The target is the killer suppression protein HigA from Eubacteriales, or possibly one domain of it. Its binding site spans helical residues, a stretch of strand and several loops, and mixes positively charged side chains with aromatic rings and glycines. The binder is a nanobody (VHH) of 112 residues.

Target sequence: MYIIFKDKKLEKTCLNQRRLIQKLGPENGRKMIQRLDSLRAADSLGIMLEFRIGGCHLLKEDRKGTCGLFLEHPYRLIIEPVWDVEPEDISQVNYYEVTVIRVLEVIDYHGN

Starting nanobody: EVQLVESGGGLVQAGGSLRLSCVASGITISLAFLAWYRQPPGNERDWVATINVDETQYADSVKGRFTVSRDNAKNTLYLQMNSLEPEDTATYYCWDEENKIWGQGTLVTVSS

Backbone model:
Amino acid sequence: MYIIFKDKKLEKTCLNQRRLIQKLGPENGRKMIQRLDSLRAADSLGIMLEFRIGGCHLLKEDRKGTCGLFLEHPYRLIIEPVWDVEPEDISQVNYYEVTVIRVLEVIDYHGN
Amino acid sequence: EVQLVESGGGLVQAGGSLRLSCVASGITISLAFLAWYRQPPGNERDWVATINVDETQYADSVKGRFTVSRDNAKNTLYLQMNSLEPEDTATYYCWDEENKIWGQGTLVTVSS
């Protein structure tokens, strides 16, 4: 899939392995590289979700409309689909039509 | 709807082994993002292990001694605990990350 980033700073960090490792540490940096490679290789977000590649799953409640991927515990990569036309009903969408995703952030998912 | 029920806890001597079970309902265990946590007496819950579809992670304190596995036919997650130490004494909980559901826990006591 095509990957875009929430902002230029995040893009600069994610496209440079040394900066990823400096920002996230060696284990999370390596996992982040692996997750980005998996996202690039997948034909659609539907494939990522169906096979749960990298632990890809839909998030609920305050993060509804986004997906999480696993990094080193307790960290997660947060992404969202990029829609040509925003769906009115998120429960009725076909994720196999999503070919562009946006990287939003890396969070400590367990730390609240 | 989603329920997790742990069992298999008990009293065991140091150096011994136990296998804990987490029986799930309302989810498909083979696709779930599940974790084991433990709460030592008078302490907070500590992360033990996580299993997603194709990856497992372990806390440093249990690496090489504990193993997570699944039985899809029984919709059950296991924690095999070997070379148990008194410091492993805790109530063990199963956690479903997607649905944010805890089991009720099973007590493990390791005597010296």

Residues are numbered sequentially along each chain, without an antibody numbering scheme. All structures and binding effects described here are computed, and none has been tested by experiment.

In the starting model, the nanobody's F33 in CDR1 rests against target R52, G55, H57 and F70. From CDR2, E55 pairs with target K31 and R35, while Q57 hydrogen bonds to the backbone of target L71 and H73. In CDR3, E97 and E98 form salt bridges with target R76 and R52, respectively. This design is the first lead. Every substitution is made in the nanobody, and each variant is built on and compared with the current lead.

The first variant, F33Y, is predicted to bind much more weakly. Tyrosine keeps the contact with target F70 but loses those that phenylalanine makes with R52, G55 and H57. The only chemical difference is a hydroxyl group, which suggests that this patch has trouble accommodating extra length or polarity.

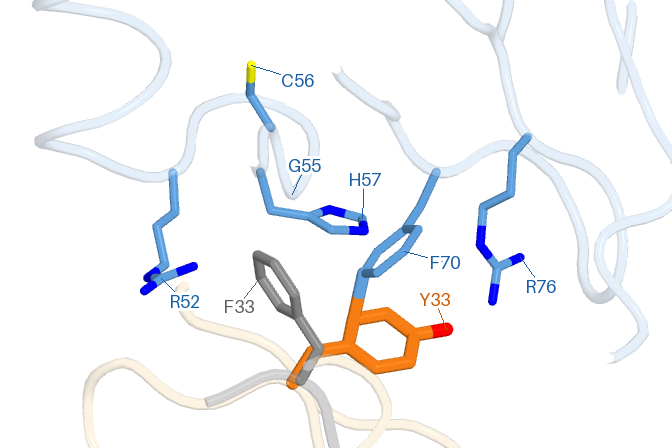
F33Y near target R52, G55, H57 and F70, with the old side chain in gray, the new one in orange and target residues in blue. Each close-up shows one of several predicted models, with close polar atoms joined by dashes; a bond that most other predictions lack is treated as absent in the text.

With E55P in CDR2, computed binding goes down. Glutamate forms salt bridges with target K31 and R35, whereas proline makes no lasting contact, and the nanobody's V53 shifts from target R52 to F70. Losing the charge pairing is the likely cost, although proline may also constrain the loop.

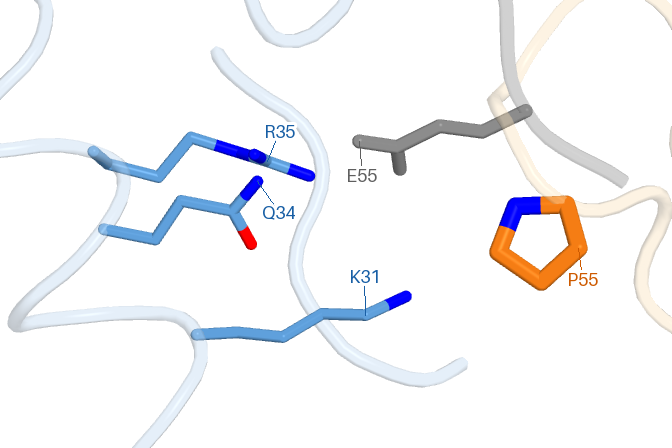
E55P with target K31, Q34 and R35.

F33L ranks higher and becomes the current lead. Leucine touches the same target residues as phenylalanine, R52, G55, H57 and F70, and the nanobody's E97 gains contact with target H57. A smaller, more flexible hydrophobic group may fit this patch better and let its neighbors settle closer.

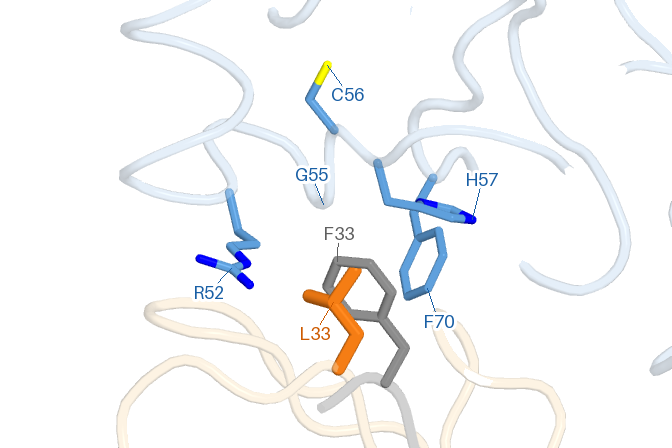
F33L against target R52, G55, H57 and F70.

L33D is predicted to be very harmful. Leucine's packing gives way to a complex that cannot be modeled reliably, so no new contacts can be assigned. Aspartate is close to leucine in size, which points to the cost of burying a charge, even with target R52 nearby.

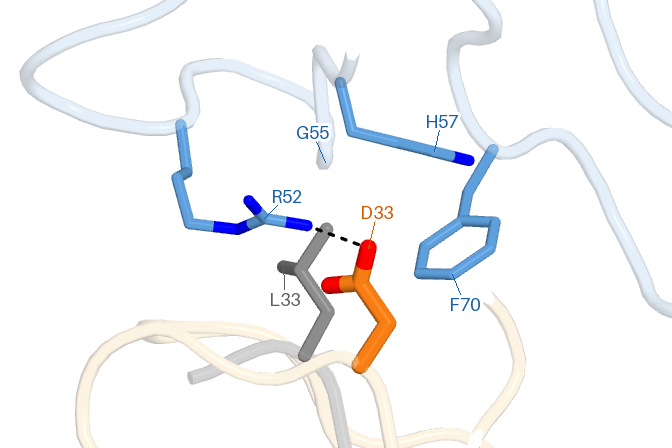
L33D with target R52, G55, H57 and F70.

L33P leaves computed binding about the same, and leucine stays. Of leucine's partners, proline retains only target F70. Elsewhere, the nanobody's N52 gains contact with target F70, E97 with target Y109, and K100 forms a salt bridge with target E61, which may compensate. So far, position 33 seems to depend more on being nonpolar than on touching the whole patch.

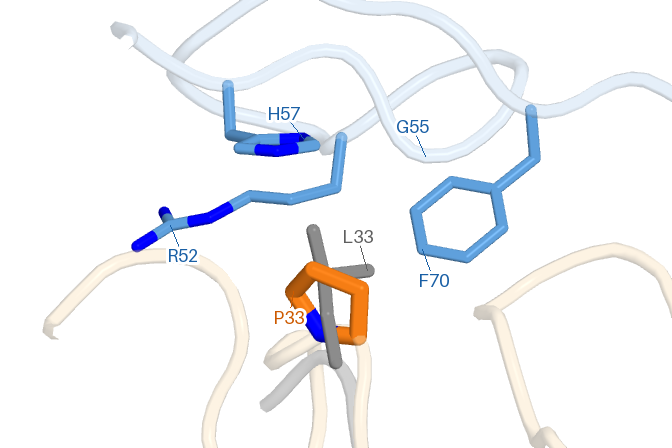
L33P beside target R52, G55, H57 and F70.

In CDR3, W95T ranks lower. Tryptophan lies against N112, the target's last residue, and the much shorter threonine finds no stable partner. The nanobody's N52 picks up target G55, but E97 loses target H57. The large ring probably both reaches the target's tail and supports neighboring contacts.

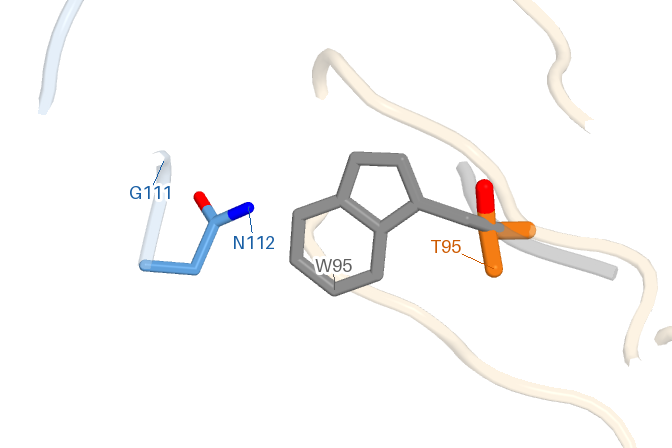
W95T near target G111 and N112.

The CDR2 variant N52I is predicted to bind more tightly and is carried forward. Asparagine only grazes target G54, G55 and F70, whereas isoleucine sits firmly against the F70 ring. The nanobody's E97 also gains contact with target Y109. A branched hydrocarbon plausibly suits this aromatic surface better than a polar amide does.

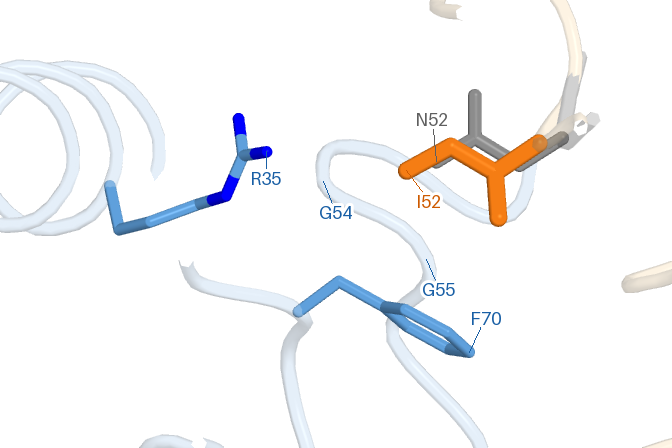
N52I with target G54, G55 and F70.

N99L, in CDR3, makes no appreciable difference to the ranking and is not kept. In the current lead asparagine merely brushes target K60, and leucine does the same. The nanobody's W95 loses contact with target G111, at no evident cost.

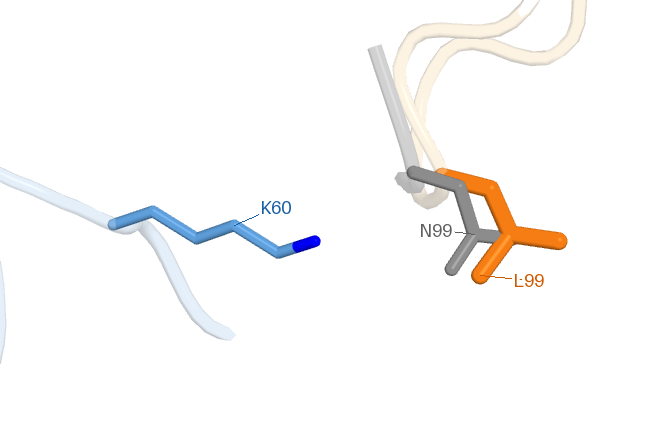
N99L next to target K60.

E97D is predicted to be harmless but brings no gain, so glutamate remains. The shorter aspartate gives up target Y109 while preserving the contact with F70 and the salt bridge to R76. The acidic group appears to matter more here than the exact reach of the side chain.

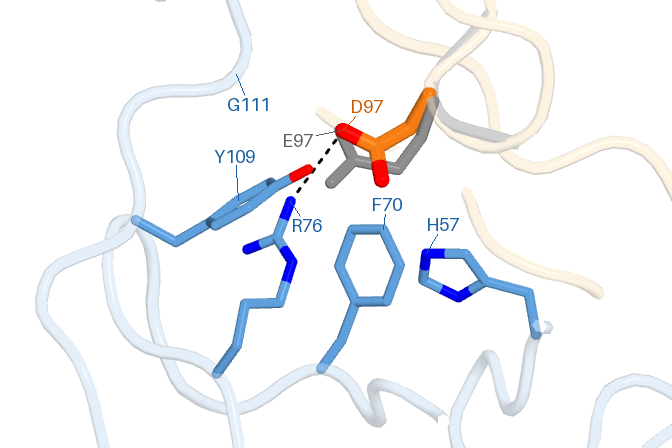
E97D among target H57, F70, R76 and Y109.

With N99F, computed binding is again essentially unchanged. Phenylalanine, like asparagine, has only a glancing contact with target K60. Position 99 seems too peripheral for added hydrophobic bulk to find anything useful to cover.

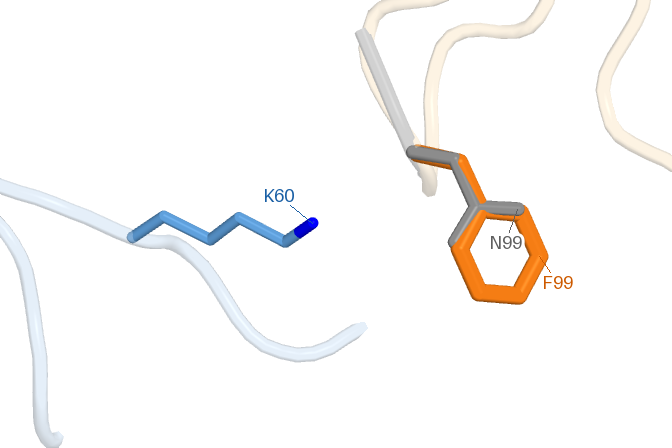
N99F next to target K60.

The double variant V53P/K100R is predicted to bind better and becomes the current lead. In CDR2, proline keeps valine's contact with target R52. In CDR3, lysine's hydrogen bond to target Y109 is replaced by one from arginine to the backbone of target N112. The nanobody's L31 also comes to rest on target F51. Proline may steady its loop and arginine offers longer reach, but neither can be credited separately.

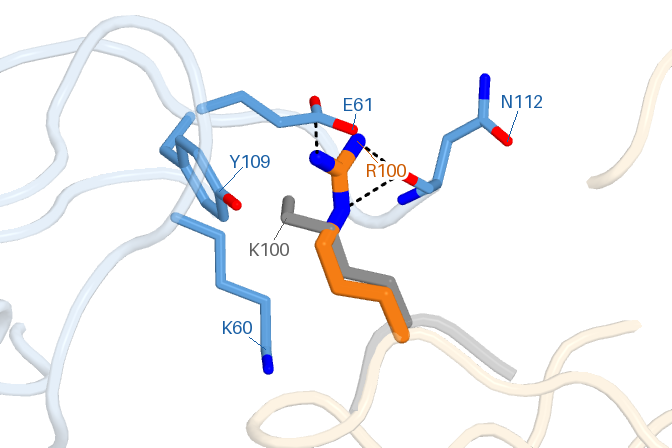
The K100R substitution with target K60, E61, Y109 and N112.

R100E ranks level with the current lead, which keeps its arginine. Glutamate exchanges the bond to the target's N112 backbone for one to Y109, and the nanobody's N99 gains a backbone hydrogen bond with target K60. Tolerance of a full charge reversal suggests that position 100 does not need a positive charge.

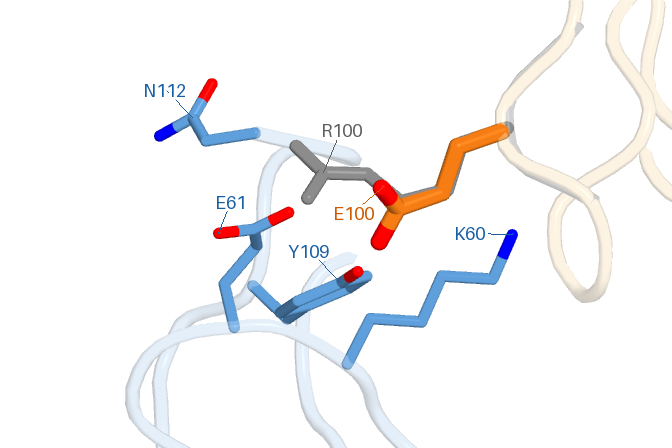
R100E with target K60, E61, Y109 and N112.

E97S sends computed binding sharply down. Glutamate contacts target H57, F70 and Y109 and pairs with R76. With serine, the nanobody adopts a different pose, in which this residue hydrogen bonds to the backbone of target R52. Since aspartate is tolerated, the salt bridge to R76 probably helps hold the original orientation.

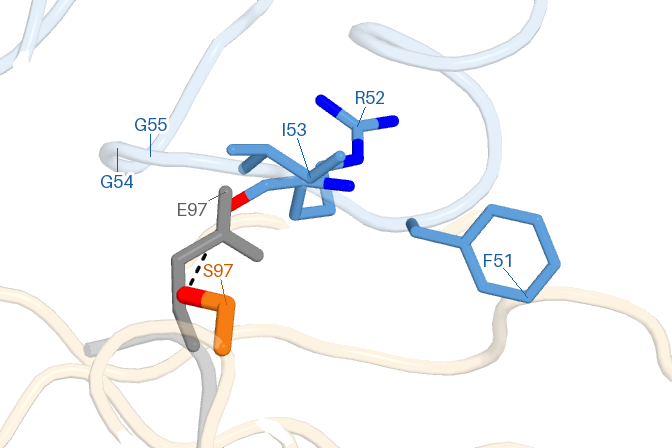
E97S near target F51, R52, I53 and G54, with the old binder laid onto the new pose.

The combination I52N/R100E is predicted to bind about as well as the current lead and is not adopted. Asparagine retains target F70 but not G54, and glutamate drops the bond to target N112, only skimming K60 and Y109. The nanobody's L31, L33 and Q57 lose contacts with target F51, F70 and E72, respectively. In return, L31 gains a backbone hydrogen bond with target R52, and the nanobody's D54 bonds to the backbone of target G54. These may offset the losses, so isoleucine's earlier advantage seems to depend on the surrounding sequence.

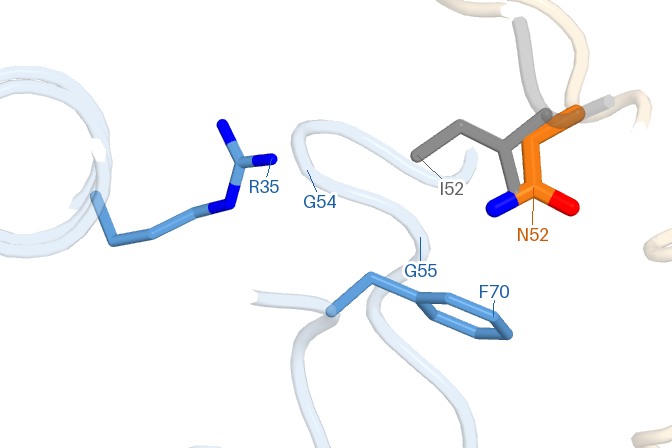
The I52N substitution with target R35, G54, G55 and F70.

W95T/E98R is predicted to bind worse. Threonine loses tryptophan's contacts with target G111 and N112. Arginine at 98 still touches target H57, but it puts a positive charge beside target R52 where there was a salt bridge. The nanobody's E97 also loses target H57 and Y109. Repulsion is plausible, yet W95T alone was harmful in an earlier lead, so the share due to E98R is unknown.

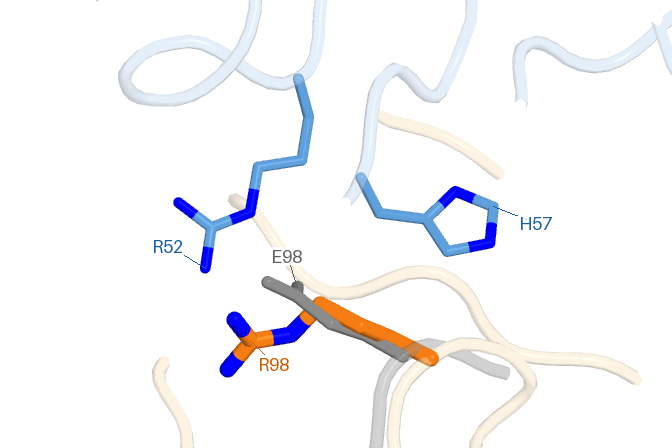
The E98R substitution beside target R52 and H57.

L33Y ranks far lower. Tyrosine keeps all of leucine's partners and adds hydrogen bonds to target R52 and the backbone of C56. The nanobody's L31 gains a backbone bond with target R52 but loses F51, and I52 loses target G54. The contacts alone do not explain so large a drop. Together with F33Y, the result suggests that a bulky, polar-tipped ring fits poorly here even when it finds hydrogen bond partners.

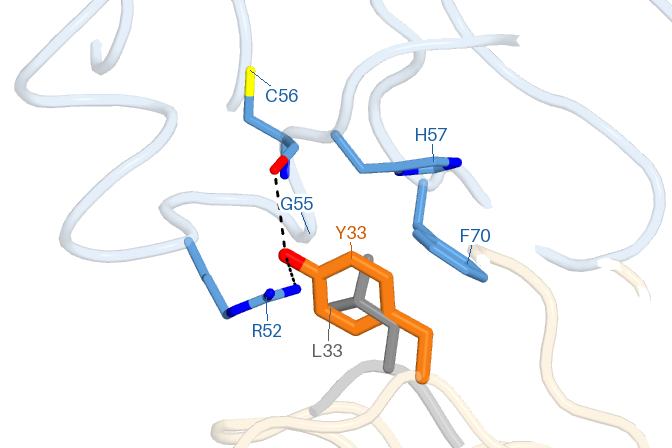
L33Y with target R52, G55, C56, H57 and F70.

Computed binding falls with P53E. Proline rests on target R52, whereas glutamate touches target I53 and hydrogen bonds to the backbone of G54, without forming a salt bridge to R52. The nanobody's E55 gains a hydrogen bond to target Q34, but L31 loses target F51 and I52 loses target G54. A compact nonpolar residue, such as valine or proline, may better preserve the local packing.

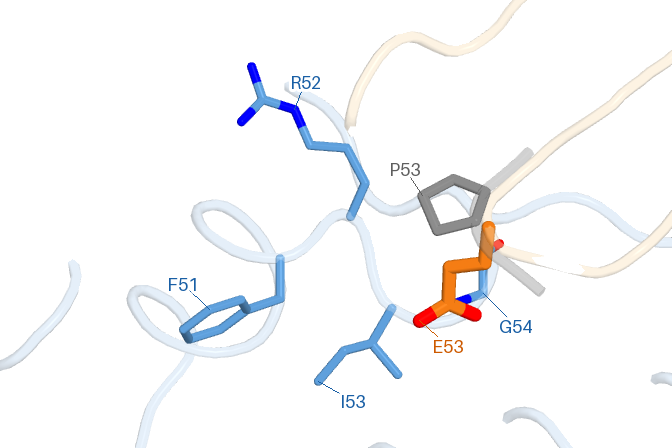
P53E near target F51, R52, I53 and G54.

R100Y is predicted to be neutral and is not retained. In place of arginine's bond to the target's N112 backbone, tyrosine lies against target K60 and hydrogen bonds to Y109. This edge of the site evidently offers alternative partners to quite different side chains.

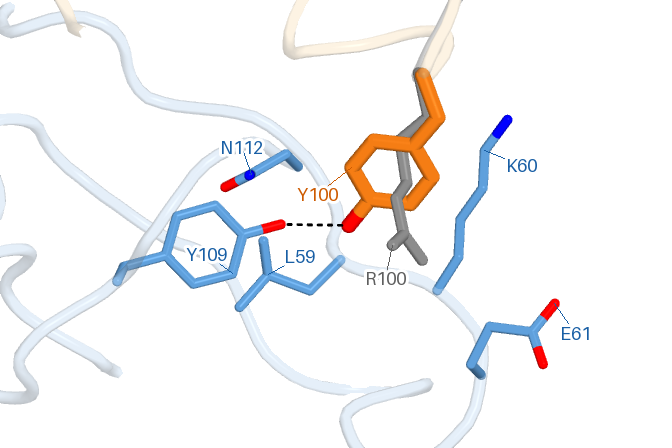
R100Y with target K60, E61, Y109 and N112.

L31I, in CDR1, leaves the ranking about where it is, so leucine stays. Leucine contacts target F51, while isoleucine contacts the adjacent R52. The two isomers appear to exchange one packing contact for another of similar value.

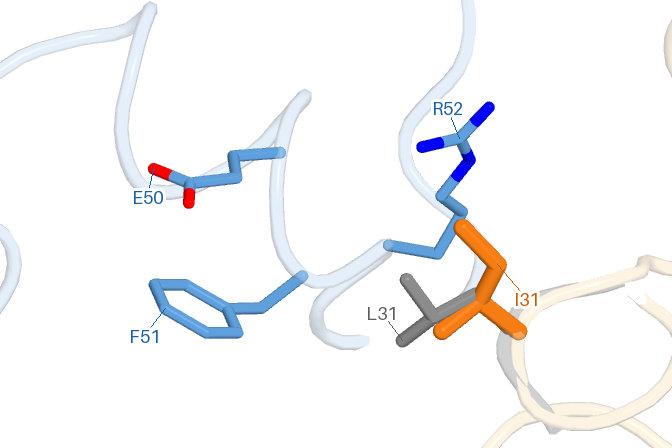
L31I near target E50, F51 and R52.

The best design overall is the V53P/K100R variant, which carries F33L/N52I/V53P/K100R relative to the start. It is predicted to bind far better than the starting nanobody, and its interface is modeled with confidence.

Final nanobody: EVQLVESGGGLVQAGGSLRLSCVASGITISLALLAWYRQPPGNERDWVATIIPDETQYADSVKGRFTVSRDNAKNTLYLQMNSLEPEDTATYYCWDEENRIWGQGTLVTVSS

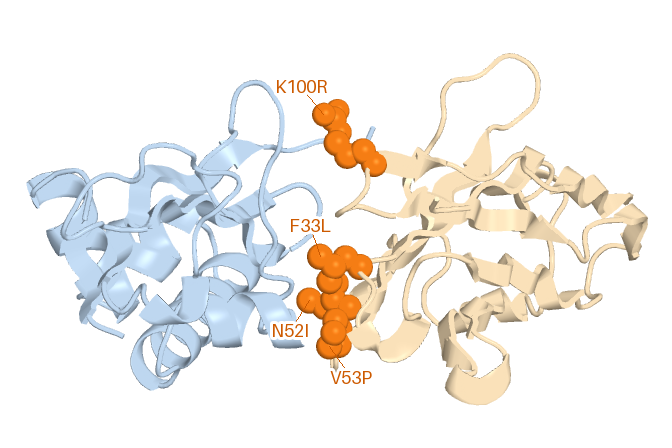
The final complex, with the target in pale blue, the binder in pale orange and side chains that differ from the start as orange spheres.

Against this target, the predictions favor a nonpolar center flanked by acidic side chains. The patch formed by target R52, G55, H57 and F70 suits a modest hydrophobic residue at nanobody position 33, with leucine preferred to phenylalanine and proline tolerated. Isoleucine at 52 covers target F70, though its benefit depends on context, and a compact nonpolar residue at 53 rests on target R52. Around this center, the models favor glutamate or aspartate at 97 for target R76, glutamate at 55 for target K31 and R35, and tryptophan at 95 for the target's tail. Glutamate at 98 pairs with target R52, although its contribution is not isolated. The nanobody's W47, T50, Q57 and W102 also contact the target but are never varied.

Positions 99 and 100 accept varied side chains, and 31 takes leucine or isoleucine. The substitutions that the predictions disfavor are tyrosine or aspartate at 33 and serine at 97 most of all, followed by glutamate at 53, proline at 55 and threonine at 95.